Shaping a helical minibinder to a cellulose-binding domain

Exposed aromatic rings, set among polar strands and loops, pose a chemical problem: how can a helix cover the rings while accommodating neighbors that would otherwise bond to water? The target here is a cellulose-binding domain-containing protein from the Mycobacterium ulcerans group. All structures and binding effects below come from computation, and none has been measured.

Target sequence: MLNGESCTSAPDLAPASAPPPPSADDAAATLAVISQWNTGFVANYEIANTGSTALDGWKLEFDLPADESVTRAWSSKLSKTGTHYVLTPESYNTTIAPGSSGTVGFQAAQTSTYSAPANCQLNGKTCGDGPAPTASVRH

Starting binder sequence: SSEDDDDDDDEELIEILRRMMREIEEILEELEDSEDGKGLRRFFQMLQSKMKRFAKTGDKVLFEELLQELKGLREILKELKAA

Predicted complex (target, then binder):
Amino acid sequence: MLNGESCTSAPDLAPASAPPPPSADDAAATLAVISQWNTGFVANYEIANTGSTALDGWKLEFDLPADESVTRAWSSKLSKTGTHYVLTPESYNTTIAPGSSGTVGFQAAQTSTYSAPANCQLNGKTCGDGPAPTASVRH
Amino acid sequence: SSEDDDDDDDEELIEILRRMMREIEEILEELEDSEDGKGLRRFFQMLQSKMKRFAKTGDKVLFEELLQELKGLREILKELKAA
Repeated sequence: MLNGESCTSAPDLAPASAPPPPSADDAAATLAVISQWNTGFVANYEIANTGSTALDGWKLEFDLPADESVTRAWSSKLSKTGTHYVLTPESYNTTIAPGSSGTVGFQAAQTSTYSAPANCQLNGKTCGDGPAPTASVRH
Repeated sequence: SSEDDDDDDDEELIEILRRMMREIEEILEELEDSEDGKGLRRFFQMLQSKMKRFAKTGDKVLFEELLQELKGLREILKELKAA
């Protein structure tokens, strides 16, 4: 959920009371599908720290449809509940410096056509589509 | 010591990665006529590029990422070859 002042609100001319700047926990995760074959695919998430202080700890979550399942994850610890997946850091990538990013990835099995992961959350917030936030462009 | 001799350690790490990459490339060559093998060659090429970044920077996070990704790719390829 974005603030109403972020250009999705009706008034595009009311700059009076901006909310506080984003906290030091600003981060984004961006999906890239790297390879697909008949029975599976490989995808990466790039976790970027867009804030001004270190990101100490992250949790990346997403859903896969029932005909897909993660079979391997790398650079992260994997857990699963039903069709919901959680990736958490290894020791070497727990902290992401300001302005930096880390890459995590996984292999998934699929039994039909590919469907992208859904409902991505990073530290409980929607992952976004990388460094181009959508709201500020339209006002 | 007053200077980090990580260059020697990095060279060993590079050789570990190169050996794994040679193993993977052999399997990819055996699968070169399949559409599945062609898709995974793109993944391998991305790992080759990350390897070059590790070799230039000595970034140990890149090494750890590479090692896990190469292990994963090798297992995927072994599964496809056995199928």

The 83-residue binder faces the target with its second and third helices. Each round mutates the incumbent, the best design so far, and is judged against it. Target residues are marked as such; all others belong to the binder.

1. Problem: Gly39, in helix 2, makes a backbone hydrogen bond to target Ser35. What does Gly39 to Ala do? Solution: Predicted affinity increases, and Ala39 is carried forward. The hydrogen bond remains, so the gain may come from alanine's greater preference for a helix.

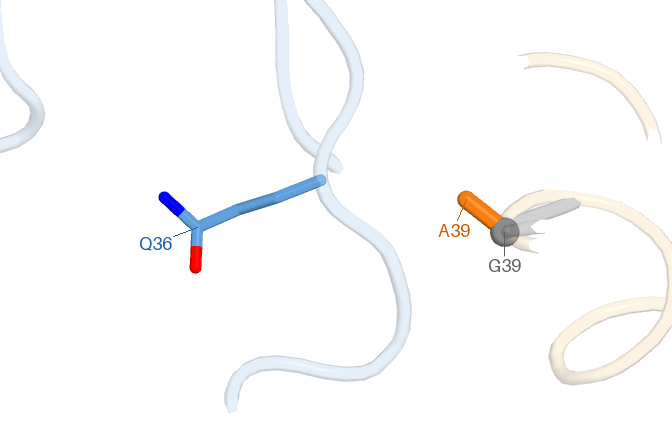
Gly39 to Ala near target Gln36, with the old side chain gray, the new one orange and target residues blue. Only one of the repeated predictions is pictured each time, with dashes for its possible hydrogen bonds; the text follows the consensus of the predictions, so the two can differ.

2. Problem: Phe43 rests against target Ile34, Val42 and Trp74, while Glu64, Glu69 and Glu75 meet target Tyr92, Trp74 and Arg72, respectively. What follows from Phe43 to Leu, Glu64 to Lys, Glu69 to Asp and Glu75 to Lys? Solution: The variant ranks far lower and cannot be placed reliably. Losing the aromatic ring and reversing two charges could both contribute.

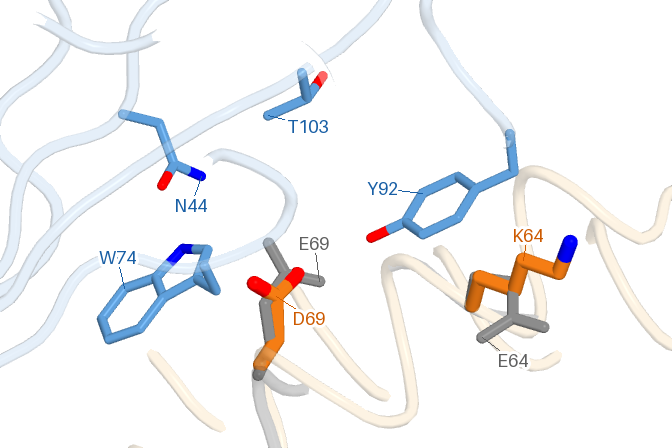
Glu69 to Asp and Glu64 to Lys, overlaid on the earlier pose near target Trp74 and Tyr92.

3. Problem: Leu40 and Ile76 touch target Trp37, Phe43 fills its hydrophobic patch, and Gly72 grazes target Arg72 and Trp74. How do Leu40 to Val, Phe43 to Pro, Gly72 to Leu and Ile76 to Met fare? Solution: Computed binding goes down sharply, leaving no dependable pose. Proline within helix 2 is one suspect among the four.

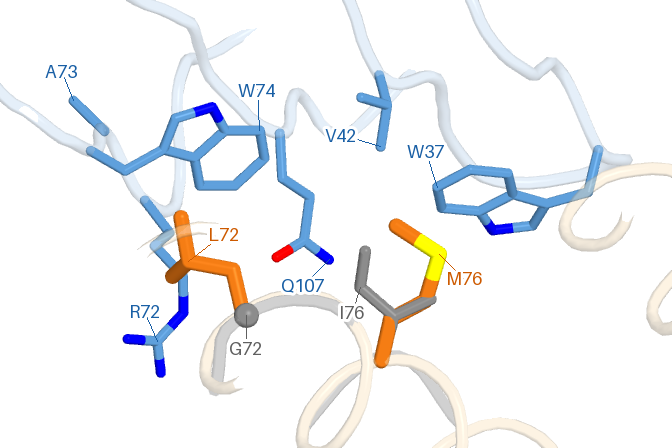
Ile76 to Met and Gly72 to Leu, overlaid on the earlier pose near target Trp37, Arg72 and Trp74.

4. Problem: In helix 3, Glu65 and Glu79 hydrogen-bond to target Thr103 and Gln107, while Glu69 and Gly72 face target Trp74. What about Glu65 to Pro, Glu69 to Leu, Gly72 to Asn and Glu79 to Lys? Solution: The set is computed to be very unfavorable, and its position is uncertain. Proline may distort the helix, and both hydrogen-bonding carboxylates are gone.

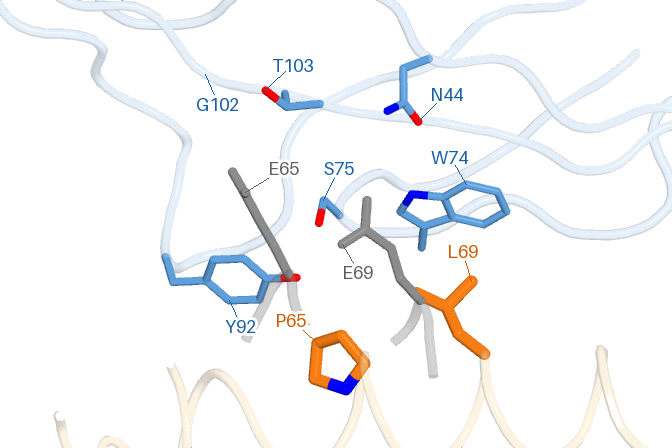
Glu69 to Leu and Glu65 to Pro near target Trp74 and Thr103.

5. Problem: Glu3, Asp8 and Lys52 have no lasting target contact, while Glu64 leans on target Tyr92. What comes of Glu3 to Asn, Asp8 to Ala, Lys52 to Arg and Glu64 to Tyr? Solution: Predicted affinity is about unchanged, and the incumbent stays. Tyr64 keeps the contact and the other three remain unengaged, so the interface seems little altered.

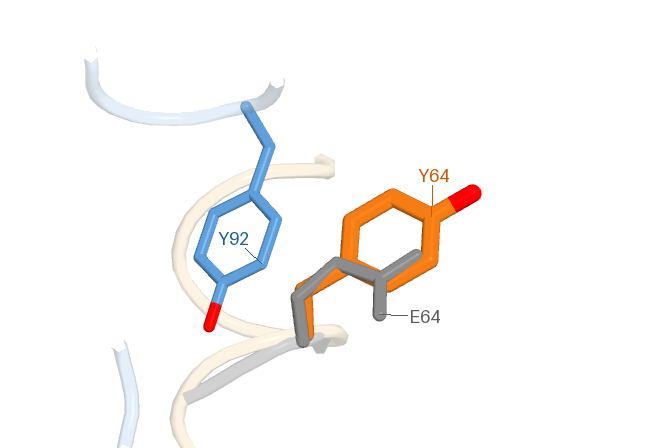
Glu64 to Tyr beside target Tyr92.

6. Problem: With Glu64 still against target Tyr92, what does Glu64 to Val do alone? Solution: The variant is predicted to bind more weakly. Val64 only brushes the ring, and a new salt bridge from Glu75 to target Arg72 does not compensate. A short, branched side chain probably lacks the reach of glutamate or tyrosine.

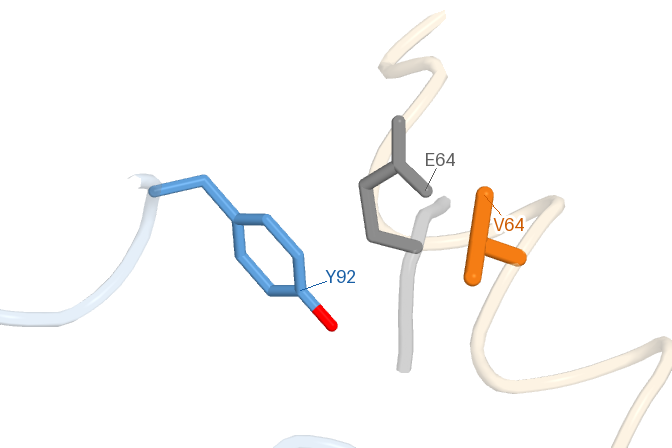
Glu64 to Val beside target Tyr92.

7. Problem: Asp36 and Ile76 contact target Trp37, Arg42 skims target Ile34 and Ser35, and Glu69 meets target Trp74. What is the effect of Asp36 to Ile, Arg42 to Lys, Glu69 to Arg and Ile76 to Glu? Solution: This combination ranks much lower, with no trustworthy placement. Putting charge at the hydrophobic position 76 could be costly, although that mutation is not isolated.

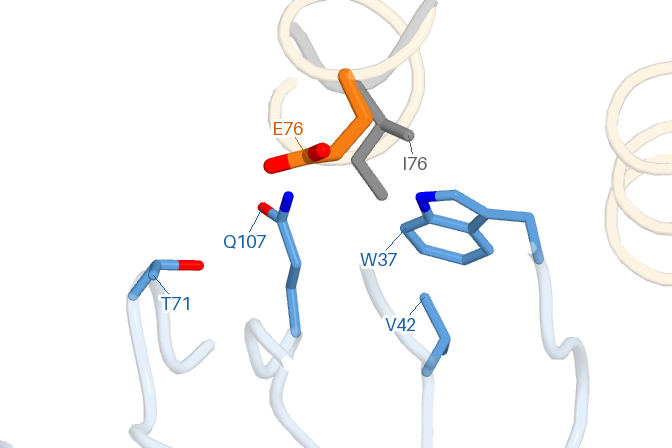
Ile76 to Glu, overlaid on the earlier pose near target Trp37, Val42 and Gln107.

8. Problem: Glu75 lies against target Arg72. How does Glu75 to Trp compare? Solution: Computed binding goes down steeply. Trp75 settles on target Gln107, while Ala39, Leu40 and Phe43 lose contacts with target Ser35, Trp37 and Val42, respectively. The bulky ring apparently disturbs the seating of the neighboring helix.

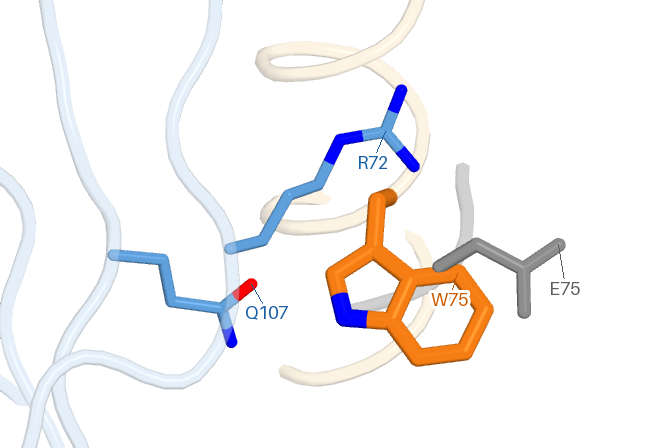
Glu75 to Trp near target Arg72 and Gln107.

9. Problem: Val61 grazes target Tyr92, Glu65 bonds to target Thr103, Glu69 meets target Trp74, and Ile76 touches target Trp37 and Gln107. What do Val61 to Leu, Glu65 to Gln, Glu69 to Leu and Ile76 to Gly produce? Solution: Predicted affinity decreases greatly, and the pose is unresolved. Glycine removes a packing side chain and may loosen helix 3, but the other mutations could share responsibility.

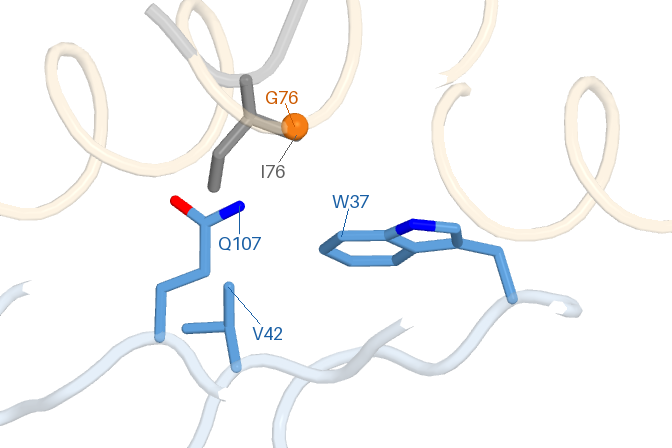
Ile76 to Gly near target Trp37, Val42 and Gln107.

10. Problem: What happens when Glu75, next to target Arg72, undergoes the single mutation Glu75 to Lys? Solution: The reversal is computed to be unfavorable. Lys75 holds no stable target contact, though hydrogen bonds appear elsewhere. An acid probably suits the arginine's surroundings better than a second positive charge.

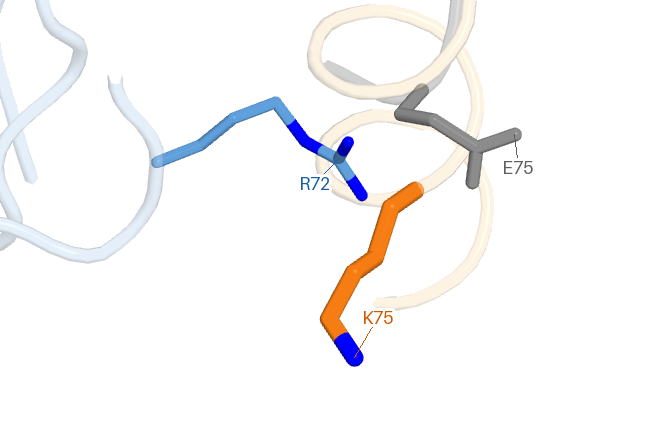
Glu75 to Lys near target Arg72.

11. Problem: Met46, in helix 2, sits on target Ile34. What does Met46 to Trp bring? Solution: The design ranks lower. Trp46 leaves the isoleucine and only skims target Asn44 and Thr103, suggesting that the large, rigid ring cannot occupy methionine's place.

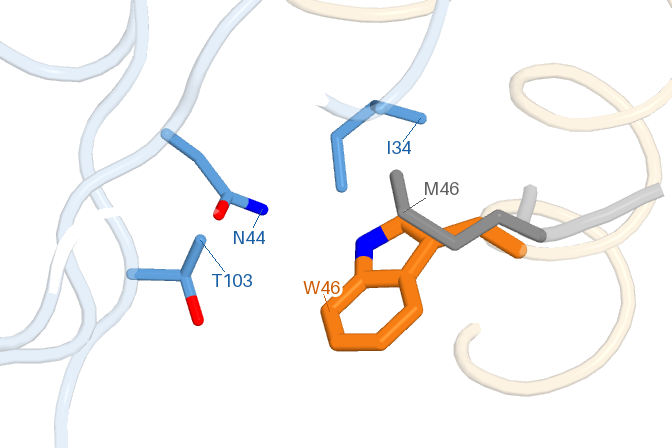
Met46 to Trp near target Ile34, Asn44 and Thr103.

12. Problem: Glu69 presses against target Trp74. How does Glu69 to Phe fare? Solution: It is predicted to bind far more weakly. Yet Phe69 reaches target Asn44, Trp74, Thr103, Val104 and Gly105. The added contacts do not explain the loss, though they may signal crowding against a partly polar surface.

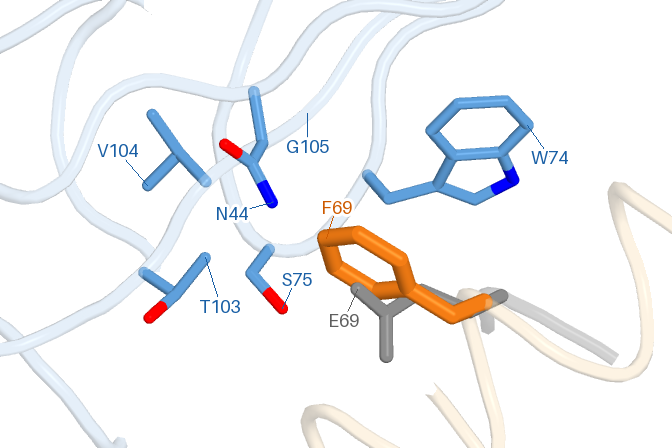
Glu69 to Phe among target Asn44, Trp74, Thr103, Val104 and Gly105.

13. Problem: At the same contact with target Trp74, what does Glu69 to Ala do? Solution: Computed binding goes up, and Ala69 joins Ala39 in the incumbent. Alanine still touches the ring. It probably avoids both the cost of partly burying a charge and the bulk of phenylalanine.

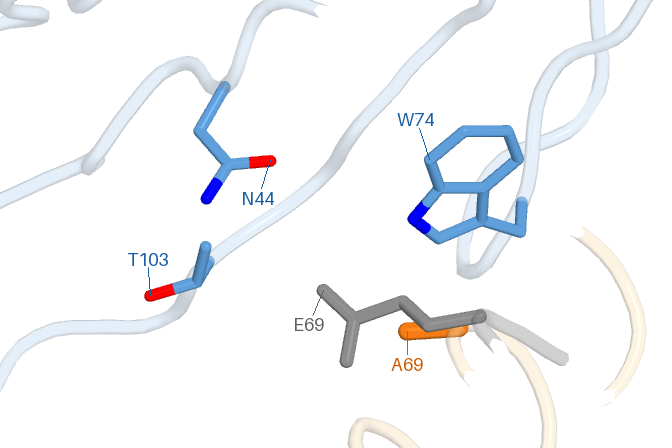
Glu69 to Ala near target Asn44, Trp74 and Thr103.

14. Problem: Ala39 and Lys50 hydrogen-bond to target Ser35 and Thr103, while Leu40 and Ala69 touch target Trp37 and Trp74. What follows from Ala39 to Thr, Leu40 to Val, Lys50 to His and Ala69 to Gly? Solution: Together they rank far lower. Thr39 adds a hydrogen bond to target Gln36 and Val40 keeps its contact, but His50 disengages and Gly69 nearly does. Threonine, valine and glycine may also weaken the helices.

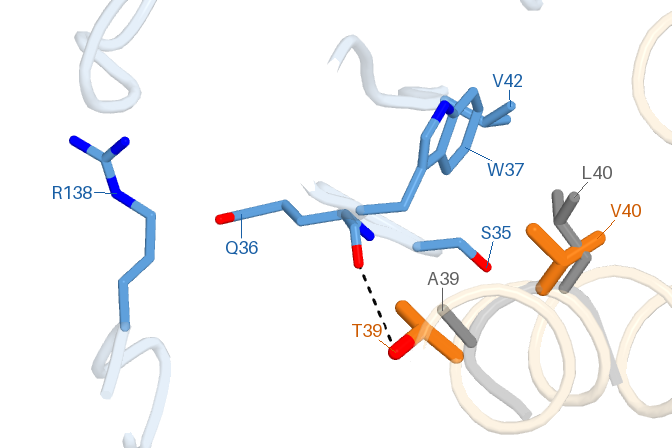
Ala39 to Thr and Leu40 to Val near target Ser35, Gln36 and Trp37.

15. Problem: Leu80, late in helix 3, makes glancing contact with target Trp37. What does Leu80 to Ile change? Solution: Computed binding holds about level, so Leu80 stays. Ile80 rests more fully on the ring, but this peripheral contact seems to add little.

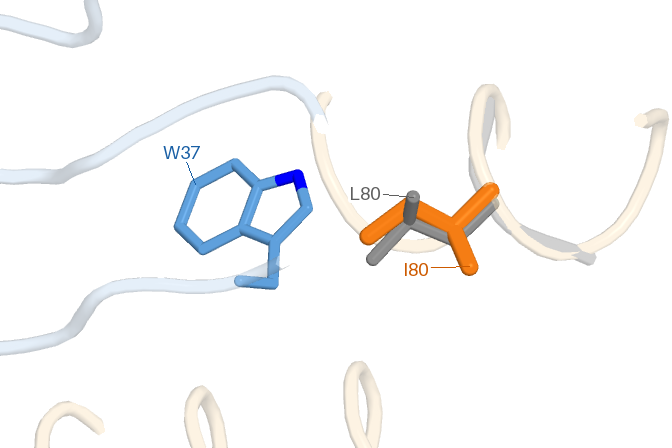
Leu80 to Ile beside target Trp37.

16. Problem: Met46 and Glu64 contact target Ile34 and Tyr92, with Arg42 lightly touching the former and Gln68 the latter. What about Arg42 to Gln, Met46 to Val, Glu64 to Tyr and Gln68 to Glu? Solution: The rank is much the same, and the incumbent stands. The new residues keep similar contacts, though Val61 loses its packing on target Tyr92. The mutations may be individually neutral or may offset one another.

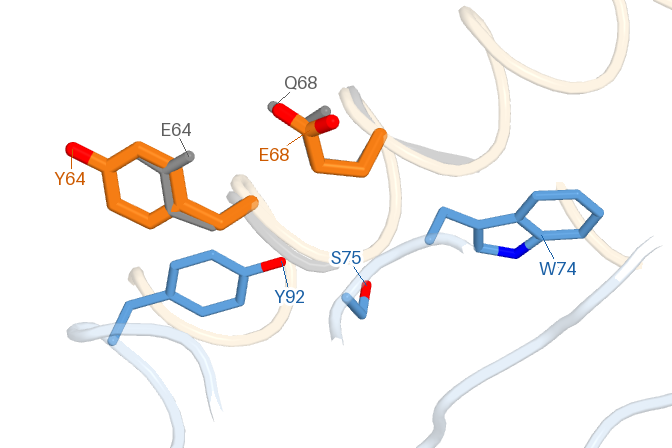
Gln68 to Glu and Glu64 to Tyr near target Trp74, Ser75 and Tyr92.

17. Problem: Lys50, in helix 2, hydrogen-bonds to target Thr103. What is the result of Lys50 to Leu? Solution: Predicted affinity decreases markedly. The binder shifts, with Leu50 on target Trp74 and Glu65 near the like charge of target Glu90. Phe43, Glu64 and Glu65 lose contacts with target Ser35, Tyr92 and Thr103, respectively. Lysine's polar tip may help keep the helices in register.

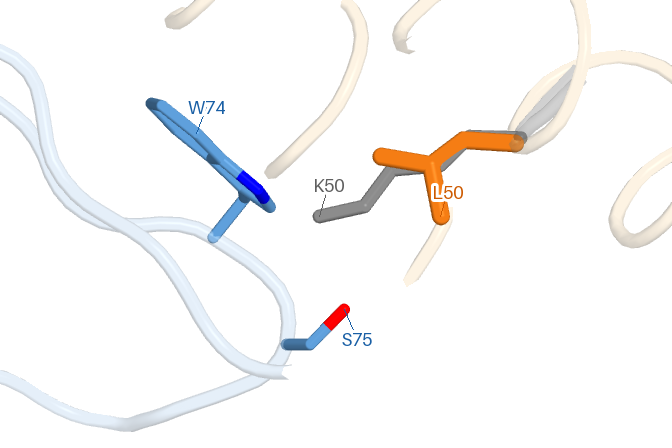
Lys50 to Leu near target Trp74 and Ser75, with the old binder overlaid on the new pose.

18. Problem: Leu40 and Val61 meet target Trp37 and Tyr92, Phe43 fills its patch, and Glu79 forms a salt bridge with target Arg72. How do Leu40 to Ile, Phe43 to Trp, Val61 to Leu and Glu79 to His compare? Solution: The variant is predicted to bind much more weakly, with no credible pose. Crowding at position 43 and loss of the salt bridge are both possible causes.

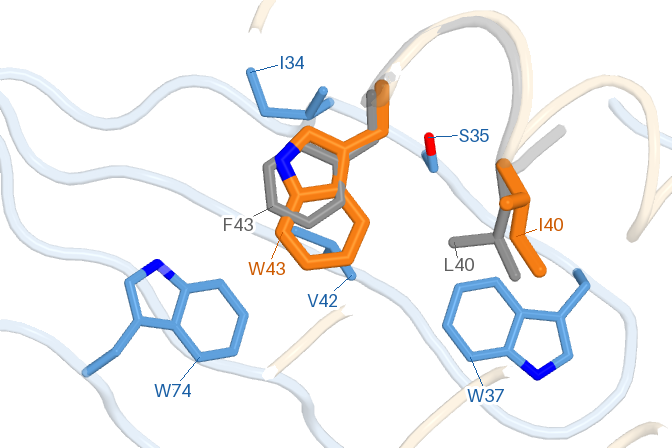
Phe43 to Trp and Leu40 to Ile, overlaid on the earlier pose near target Ile34, Trp37, Val42 and Trp74.

19. Problem: Asp36 and Glu64 contact target Trp37 and Tyr92, while Gln68 and Gly72 graze target Trp74. What comes of Asp36 to Pro, Glu64 to Tyr, Gln68 to Glu and Gly72 to Ala? Solution: The set is computed to be favorable, and all four are kept. Pro36, Tyr64 and Glu68 retain their predecessors' contacts. Ala72 now rests on target Trp74, while Ala69 loses that contact and Val61 loses target Tyr92. Since Tyr64 and Glu68 appeared in the neutral round 16, Pro36 and Ala72 are likelier contributors, though neither is isolated.

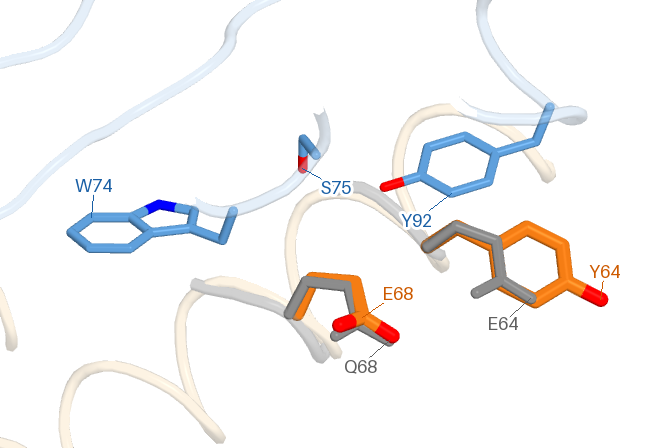
Gln68 to Glu and Glu64 to Tyr near target Trp74, Ser75 and Tyr92.

The best design overall carries Pro36, Ala39, Tyr64, Glu68, Ala69 and Ala72. It ranks far higher than the start, and its interface is predicted with confidence.

Final binder sequence: SSEDDDDDDDEELIEILRRMMREIEEILEELEDSEPGKALRRFFQMLQSKMKRFAKTGDKVLFYELLEALKALREILKELKAA

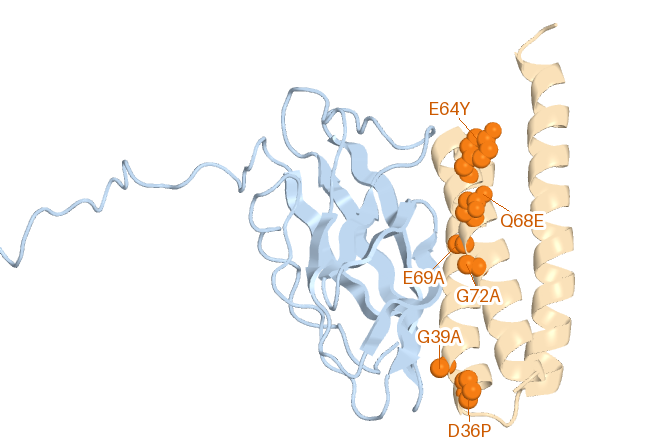
The final complex, with the target pale blue, the binder pale orange and side chains that differ from the start as orange spheres.

What does this target want? The predictions favor a close hydrophobic fit: Pro36, Ala39 and Leu40 around target Trp37, Phe43 on target Ile34, Val42 and Trp74, and Met46 on target Ile34. Ile76 lies against target Arg72 and Gln107. Phe43 and Ile76 seem worth keeping, although they were only mutated in groups. Small, helix-friendly alanine is favored at 39 and 69 and fits at 72, while position 64 appears to need enough length to reach target Tyr92.

Around this core, the predictions favor polar partners: backbone hydrogen bonds to target Ser35, Lys50 and Glu65 near target Thr103, and the acids Glu75 and Glu79 near target Arg72. They argue against large rings at 46, 69 and 75, valine at 64, lysine at 75 and leucine at 50.